The target was the energy transducer TonB from Xanthocytophaga, possibly a single domain of it: MISSTQKEEYPIDTTAFTDSVAFCACFIEQIPEFPGGRWELAQYLHQNIRWPTTATDASGVVYIRFLVNTDGSISNIEVIKGIHPDFDAEAVRVVQHMPKWKPGKSYGEIIAQEYTLPIRFILSSNSPN

The starting binder was a nanobody, numbered here sequentially along its chain: QVQLQESGGGLVQAGGSLRLSCAASGSTLSSYHVGWYRQAPGKEREQVAGITTDGSTRYADSVKGRFTISRDNDTVYLQMNSLKPEDTAVYYCAALPFELEEIITFRLYWGQGTQVTVSS

Predicted complex (target, then binder):
């Protein structure tokens, strides 16, 4: 990617100036990562969500946004799109208790970086035939 | 698609025991969180026990100390001891895998149910 304007030419100009204090957040060498990768993230979610005690017909995708700090800690947890208050609240709780993440990196520097975690739930009580 | 089959239900006198089994056709349950649920007439379905892939268990307060969930290769069991008439219900096995597609996905699969009837 080439910086064509006077400073940064990366496509997302407002992001570079608000969060990283880095010159352009659009150059990301490394995105934040749950320790062990996506499989371990899925396993963590699987094991730590307190699944409902009754069958439910809730289906959809919960989108949770949070900040992965330079030390790997999680803050600023927000459900930007939910499916049901009980599942949304449980998703927030589980994110709050995550182990430290591998932080993002830009221009050789460890940066604080937002991460959006989508989780799809298909929780149907209909009997299969 | 996962198809689950419960077995082991039946009629038993109060104080008796039953052991329910849950198996998947053509696949293993070892990568799934598995739960036993029950639904009595006129009531909502409730979870009575759950077991994770690493063997951690949990129980509803109403069955704690009397029911034991366990797993063995591809089968999950519910040992039900000291049965009471209020345990009468259809018992369902449900399995919850995760799938690593573009979005981490949790889809709940249900068995057809097995009747447990506890007479006085």
């Amino acid at each position: 990617m080439i910086s064509s304007t006077q400073k940064e030419e990366y496509p997302i100009d407002t992001t570079a100036f608000t969060d990283s204090v880095a010159f352009c957040a659009c150059f990301i060498e490394q995105i934040p990562e749950f320790p062990g990768g996506r499989w371990e993230l899925a396993q963590y979610l699987h094991q730590n969500i307190r699944w409902p005690t009754t069958a439910t017909d809730a289906s959809g995708v919960v989108y949770i946004r949070f900040l992965v700090n330079t030390d790997g800690s999680i803050s600023n947890i927000e459900v930007i799109k939910g499916i049901h208050p009980d599942f949304d609240a449980e998703a927030v709780r589980v994110v709050q208790h995550m182990p430290k993440w591998k932080p993002g990196k830009s221009y050789g520097e460890i940066i604080a970086q937002e991460y959006t975690l989508p989780i799809r739930f298909i929780l149907s009580s209909n009997s299969p035939n | 698609q996962v198809q689950l089959q419960e077995s082991g239900g039946g009629l038993v006198q109060a104080g008796g025991s039953l052991r329910l089994s849950c198996a998947a056709s053509g696949s293993t349950l070892s990568s799934y969180h598995v739960g036993w649920y029950r639904q009595a007439p006129g009531k909502e379905r409730e979870q009575v026990a759950g077991i994770t892939t690493d063997g951690s268990t949990r129980y509803a307060d109403s069955v704690k100390g009397r029911f034991t969930i366990s797993r063995d290769n591809d089968t999950v069991y519910l040992q039900m001891n000291s049965l009471k008439p209020e345990d009468t219900a259809v018992y369902y096995c449900a399995a919850l895998p995760f799938e690593l597609e573009e979005i981490i996905t949790f889809r709940l699969y249900w068995g057809q149910g097995t009747q447990v009837t506890v007479s006085s």

The site on the target combined a helical stretch from Arg38 to Gln47, a loop carrying Trp51, and a strand from Pro118 to Leu123. The nanobody's CDR3 lay against the helix and paired with the strand through backbone hydrogen bonds. Every structure and outcome here was computed rather than measured, with effects judged by comparing predicted interfaces.

## His33Val, Asp54Arg and Phe106Leu

We began with three substitutions. The binder's His33 rested on target His46 and Trp51, Asp54 had no lasting contact, and Phe106 sat among target Leu45, His46, Trp51, Ile119 and Phe121.

The variant ranked better and became the running best. Val33 met target His46 and Gln47, while Arg54 grazed Glu40 and Gln47. Leu106 kept its backbone bonds and lay against target Leu45, Ile49, Ile119 and Phe121. Leucine plausibly suited that greasy patch, but no single substitution could claim the gain.

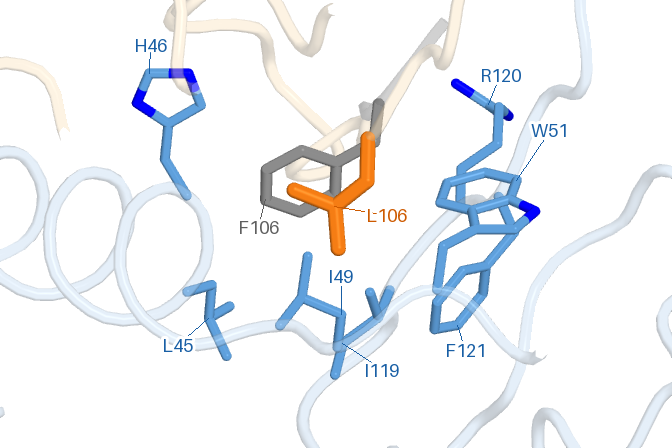
Phe106Leu among target Leu45, Ile49, Ile119 and Phe121, with the old side chain gray, the new one orange and target residues blue. Dashes in these pictures mark polar contacts in a single prediction; the discussion ignores those that don't recur across predictions.

## Phe98Met, Glu101Gly and Arg107Glu

In CDR3, Phe98 covered target Trp39, Ala42, Gln43 and His46. The backbone of Glu101 bonded to target Arg38, and Arg107 leaned on target Ile122. All three were replaced.

The calculation strongly disfavored this variant, and it was dropped. With no reliable binding arrangement predicted, the responsible substitution could not be identified.

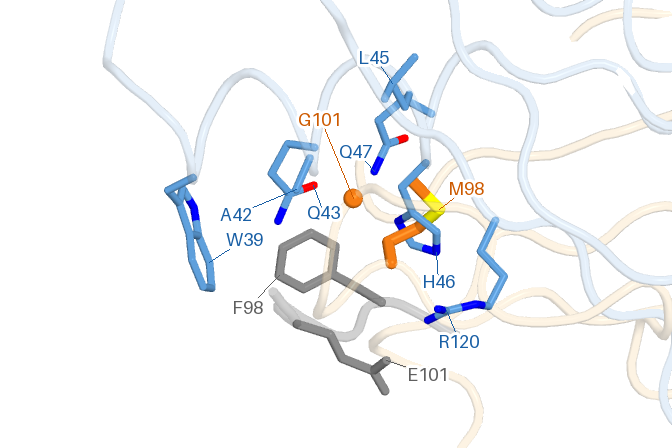
Phe98Met and Glu101Gly, laid onto the earlier pose, near target Trp39, His46 and Arg120.

## Tyr109Asn

Next came the binder's Tyr109, whose ring rested against target Ser124.

Asparagine was predicted to be very harmful, so tyrosine stayed. The model could not place the binder confidently. One lost contact hardly explained that, though the ring may also have supported the base of CDR3.

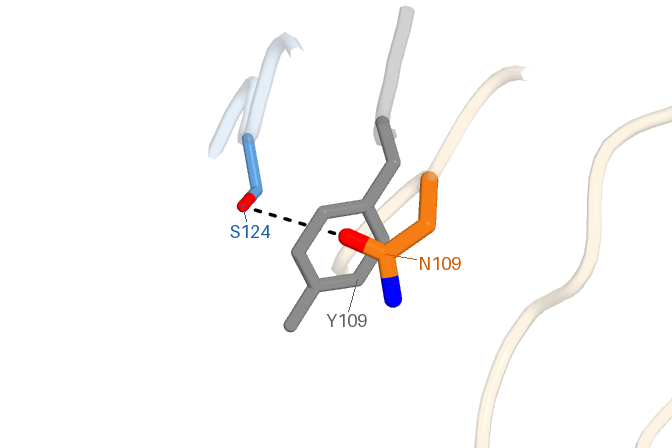
Tyr109Asn beside target Ser124.

## Tyr32Asn

The same exchange was made in CDR1, where Tyr32 only brushed target His46.

This variant was superior by the score and became the running best. Asn32 made no steady contact, and the binder's Leu106 lost touch with target Leu45, so the contacts did not explain the gain.

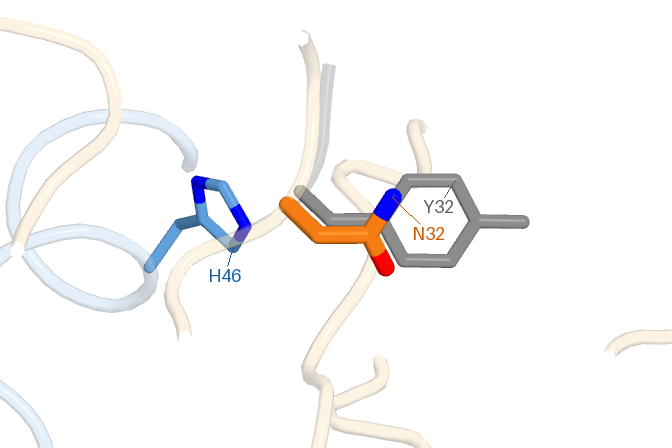
Tyr32Asn near target His46.

## Glu101Gly

The binder's Glu101 now formed a salt bridge with target Arg120, besides its backbone bond to Arg38.

Glycine ranked far worse and was discarded. The backbone bond survived, but the salt bridge went with the side chain. Glycine's flexibility may also have loosened the loop.

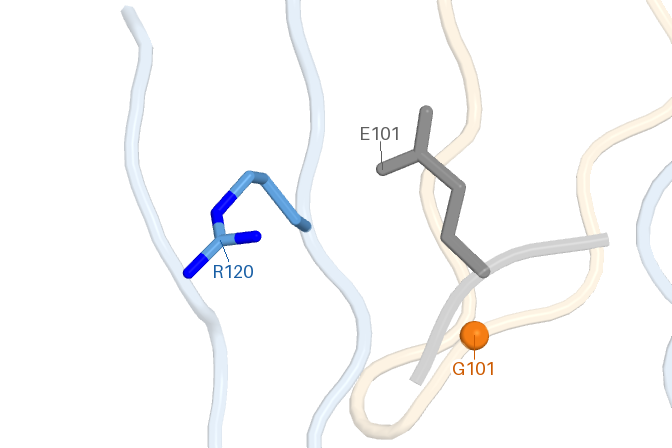
Glu101Gly near target Arg120.

## Phe98Met

The binder's Phe98 still covered target Trp39, Ala42, Gln43 and His46, with a backbone bond to His46.

By the score, methionine was far inferior, and the running best stood. Met98 reached the same residues but lost the backbone bond. With the loop in this form, a flat ring may have seated better on the helix than a flexible chain.

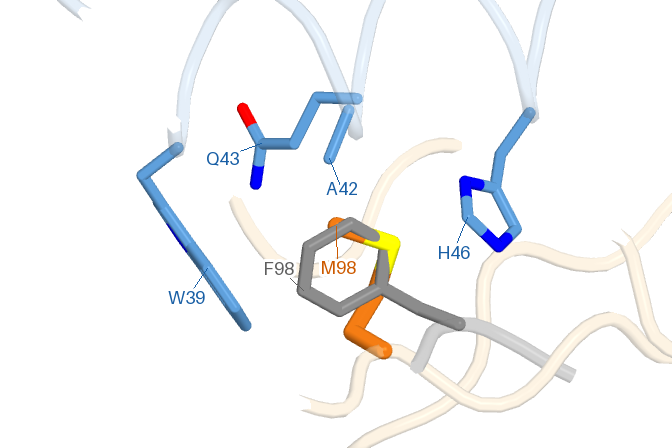
Phe98Met against target Trp39, Ala42, Gln43 and His46.

## Phe98Met, Glu101Gly and Arg107Glu with Asn32

The earlier trio returned on the current running best. The binder's Phe98 lay on the target helix, Glu101 engaged target Arg38 and Arg120, and Arg107 touched target Ile122 and Ser124.

Again the variant ranked far worse and was set aside. No dependable complex emerged, consistent with two of its substitutions having each been strongly disfavored alone.

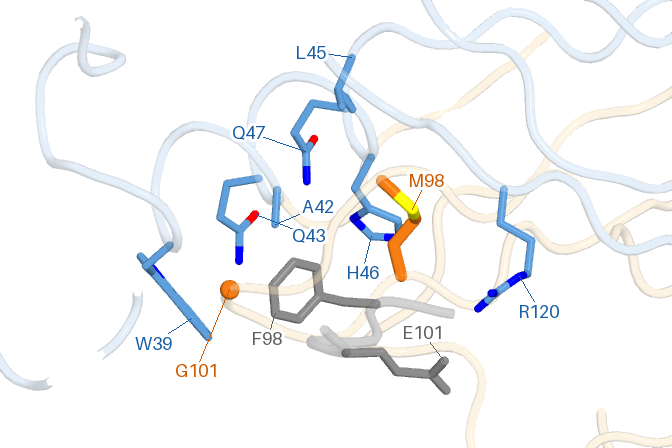
Phe98Met and Glu101Gly, superposed on the earlier pose, near target Trp39, His46 and Arg120.

## Phe98Met and Arg107Glu

This variant left Glu101 alone, changing the binder's Phe98 on the target helix and Arg107 beside target Ile122 and Ser124.

The pair was predicted to be very harmful and was not kept. The binder's position was again uncertain, so the trio's trouble evidently went beyond glycine.

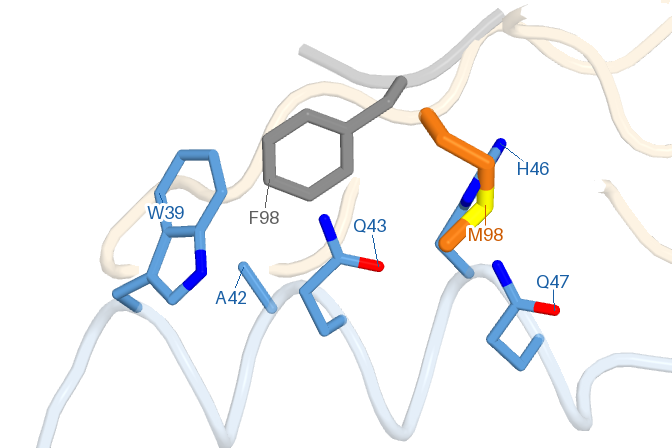
Phe98Met, laid onto the earlier pose, by target Trp39, Ala42 and His46.

## Pro97Arg and Arg107Glu

Here Arg107, still against target Ile122 and Ser124, changed together with the binder's Pro97, which skimmed target His46.

The calculation favored the pair, giving a new running best. Arg97 also only skimmed His46, and Glu107 retained Ile122. Elsewhere, the binder's Ile103 gained target Val61 and Ile119, and Leu100 gained target Arg38. Phe98 lost its backbone bond and Glu101 its salt bridge, so neither was indispensable. Removing proline's constraint may have let the loop resettle, although neither substitution was tested alone.

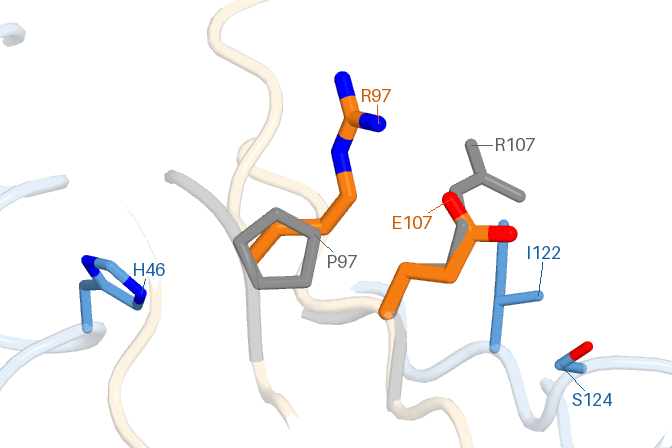
Arg107Glu and Pro97Arg with target His46, Ile122 and Ser124.

## Leu106Glu

The binder's Leu106 nestled against target Leu45, His46 and Ile49, while its backbone paired with target Arg120 and Ile122.

Glutamate proved far inferior by the score, and leucine remained. No convincing complex was predicted, probably because a carboxylate would give up its water in this largely nonpolar patch with little in return.

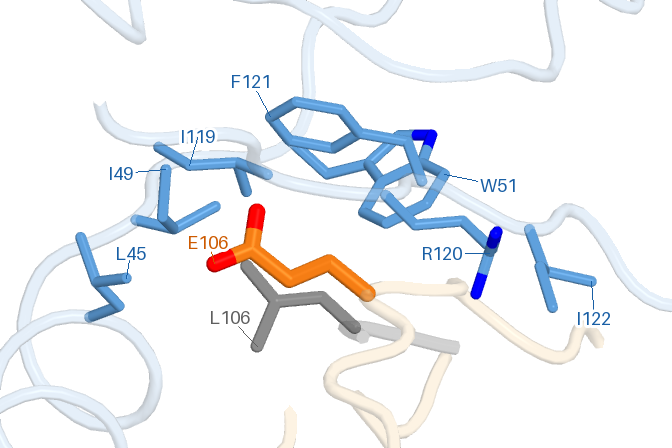
Leu106Glu, placed on the earlier pose, among target Leu45, Ile49, Ile119 and Phe121.

## Arg58Ser, Phe98Trp and Leu106Asp

The binder's Arg58 lay against the like-charged target Arg50, Phe98 covered the target helix, and Leu106 occupied its nonpolar patch.

Replacing all three ranked far worse, leaving the running best unchanged. The model settled on no trustworthy arrangement. Given the glutamate result, Asp106 was the natural suspect, but the other two could have contributed.

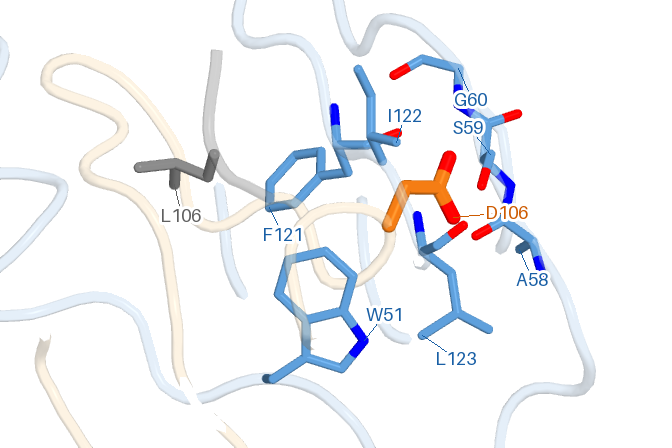
Leu106Asp, laid onto the earlier pose, near target Trp51, Phe121 and Leu123.

## Phe98Met with Arg97 and Glu107

The binder's Phe98 still touched target Trp39, Ala42, Gln43 and His46, now without its backbone bond.

This time methionine was predicted to be helpful, and it joined the running best. Met98 kept those contacts except Gln43, and the binder's Glu107 gained a hydrogen bond to target Ser124. This variant differed from the disfavored Phe98Met and Arg107Glu pair only at position 97. Methionine's value thus depended on its neighbor, perhaps because proline restricted how the loop could accommodate it.

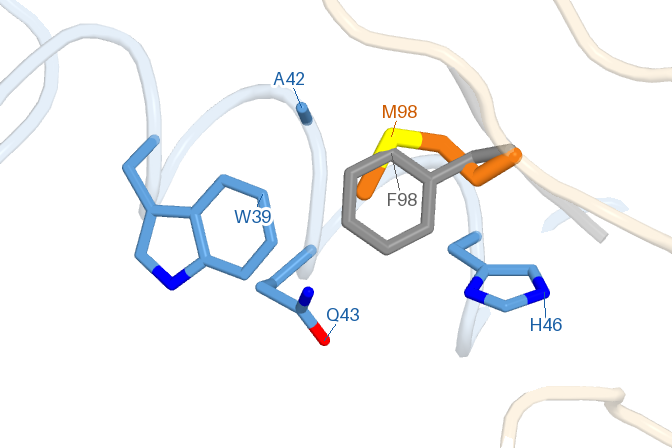
Phe98Met beside target Trp39, Ala42, Gln43 and His46.

## Asn32Ser

Back in CDR1, Asn32 made only glancing contact with target His46.

Serine was predicted to be harmless but no improvement, so asparagine stayed. Ser32 grazed the same residue, suggesting that either small polar side chain suited this peripheral spot.

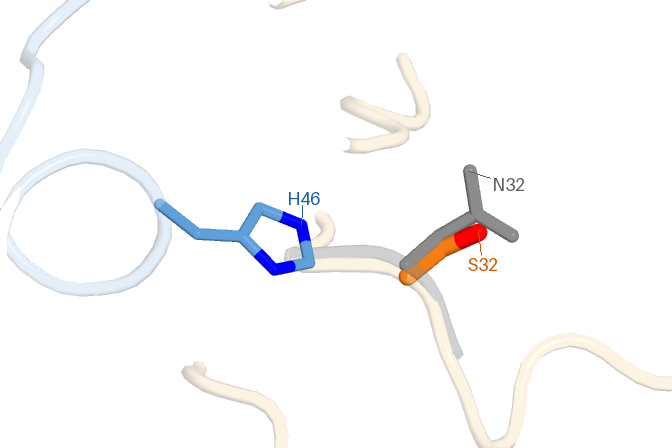
Asn32Ser near target His46.

## Ile103Val

The binder's Ile103 lay across target Val61, Pro118, Ile119 and Arg120.

Valine ranked about the same and was not adopted. One carbon shorter, it lost Val61 but held the strand contacts, which presumably mattered more.

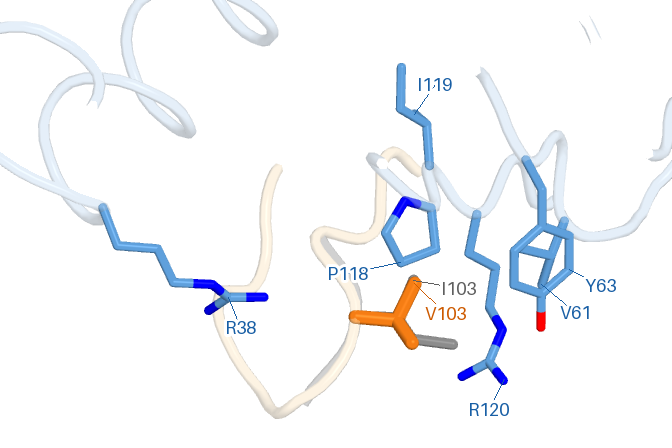
Ile103Val with target Val61, Pro118, Ile119 and Arg120.

## Val33Pro, Arg58Gln and Leu108Ser

The binder's Val33 touched target His46 and Gln47, and Arg58 abutted target Arg50. Leu108 rested on target Trp51 and Leu123, pairing through its backbone with Ile122 and Ser124.

This combination was strongly disfavored and was dropped. Pro33 lost target Gln47, while Gln58 still touched Arg50. Ser108 kept its neighbors, but one backbone pairing gave way to a different bond with Ser124. The binder's Tyr37 and Arg45 also let go of target Thr53. Serine's smaller nonpolar surface may have hurt, though its effect was not isolated.

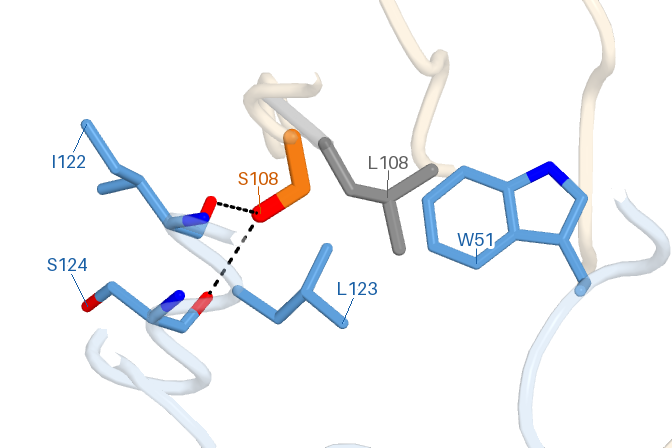
Leu108Ser beside target Trp51, Ile122, Leu123 and Ser124.

## Thr53Val and Arg97Pro

The binder's own Thr53, in CDR2, hydrogen-bonded to target Gln47 through both backbone and side chain. Arg97 brushed target His46.

The variant was far inferior by the score and was not retained. No confident placement was found. Valine lacks threonine's hydroxyl, but restoring proline also recreated the disfavored combination of Pro97, Met98 and Glu107, so either substitution could have been responsible.

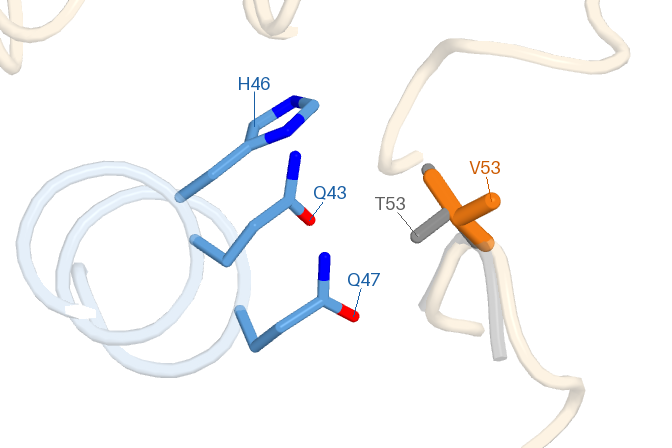
Thr53Val, superposed on the earlier pose, near target Gln43, His46 and Gln47.

## Ile104Asp

The binder's Ile104 pressed against target Leu41, Ala42 and Leu45, and its backbone paired with target Arg120.

Aspartate was predicted to be very harmful, and isoleucine stayed. The model found no credible complex, most likely because a short, charged side chain could not cover this hydrophobic face of the helix.

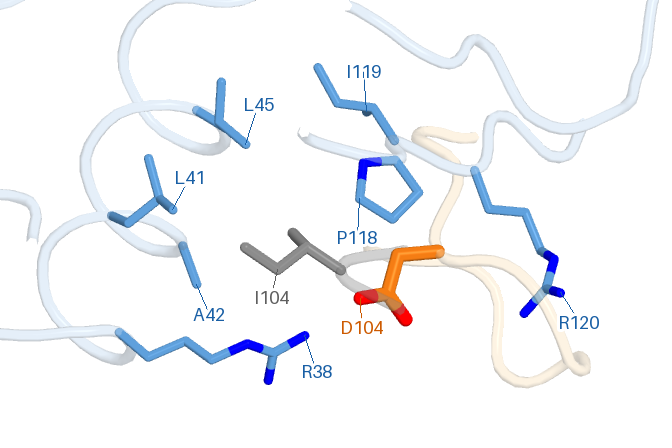
Ile104Asp, laid onto the earlier pose, by target Leu41, Ala42 and Leu45.

## Ile104Met, Leu108Tyr and Tyr109Phe

These substitutions kept considerable nonpolar surface. The binder's Ile104 faced target Leu41, Ala42 and Leu45, Leu108 met target Trp51 and Leu123, and Tyr109 met target Ser124.

The variant ranked far worse and was discarded. All three positions kept their contacts, with Met104 adding target Arg38 and Tyr108 adding target Ile122. However, the binder's Tyr37 and Arg45 lost target Thr53, and its Thr52 lost a hydrogen bond to target Gln47. Extra bulk may have shifted the nanobody's body, though no one substitution could be blamed.

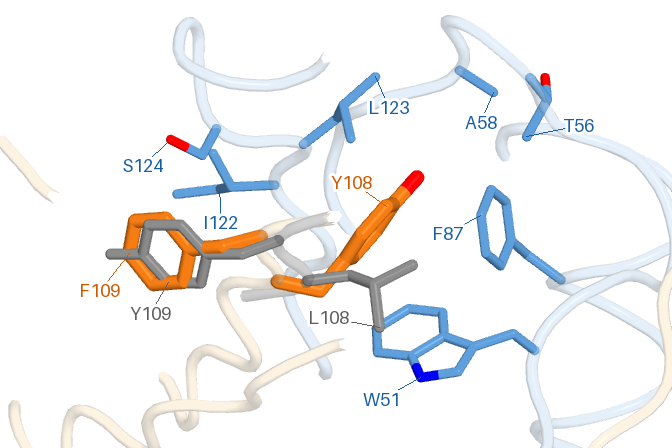
Leu108Tyr and Tyr109Phe near target Trp51, Ile122, Leu123 and Ser124.

## The design and its target

The overall best carried Tyr32Asn, His33Val, Asp54Arg, Pro97Arg, Phe98Met, Phe106Leu and Arg107Glu. It ranked far better than the start, with a confidently predicted interface: QVQLQESGGGLVQAGGSLRLSCAASGSTLSSNVVGWYRQAPGKEREQVAGITTRGSTRYADSVKGRFTISRDNDTVYLQMNSLKPEDTAVYYCAALRMELEEIITLELYWGQGTQVTVSS

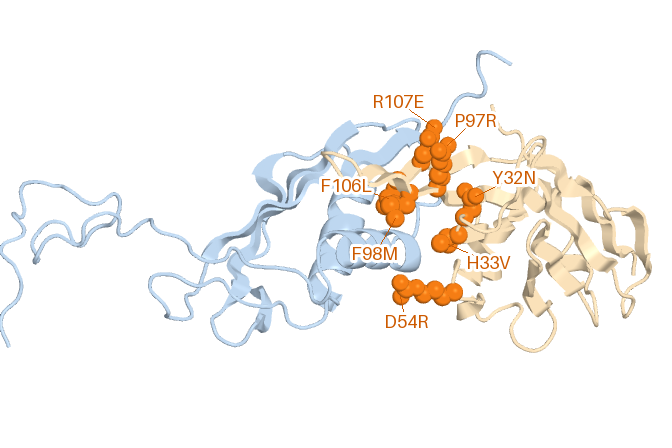
The final complex, with the target pale blue, the binder pale orange and side chains that differ from the start as orange spheres.

So what does this target want? The predictions favored a CDR3 whose backbone paired with target Arg120, Ile122 and Ser124, and whose nonpolar side chains covered the surface alongside. That meant Ile104 against target Leu41, Ala42 and Leu45, Leu106 by target His46 and Ile49, and Leu108 on target Trp51 and Leu123. Isoleucine or valine served at binder position 103.

Around that core, the calculation favored binder Glu101 over glycine, Tyr109 over asparagine, and a small polar residue at 32. Met98 suited the helix near target Trp39 only when Arg97 had replaced proline. The best design also held target Gln47 through binder Thr52 and Thr53, and target Thr53 through framework Tyr37 and Arg45. Above all, the predictions argued against acidic side chains at binder positions 104 and 106, and against gaining CDR3 contacts at the expense of those outer supports.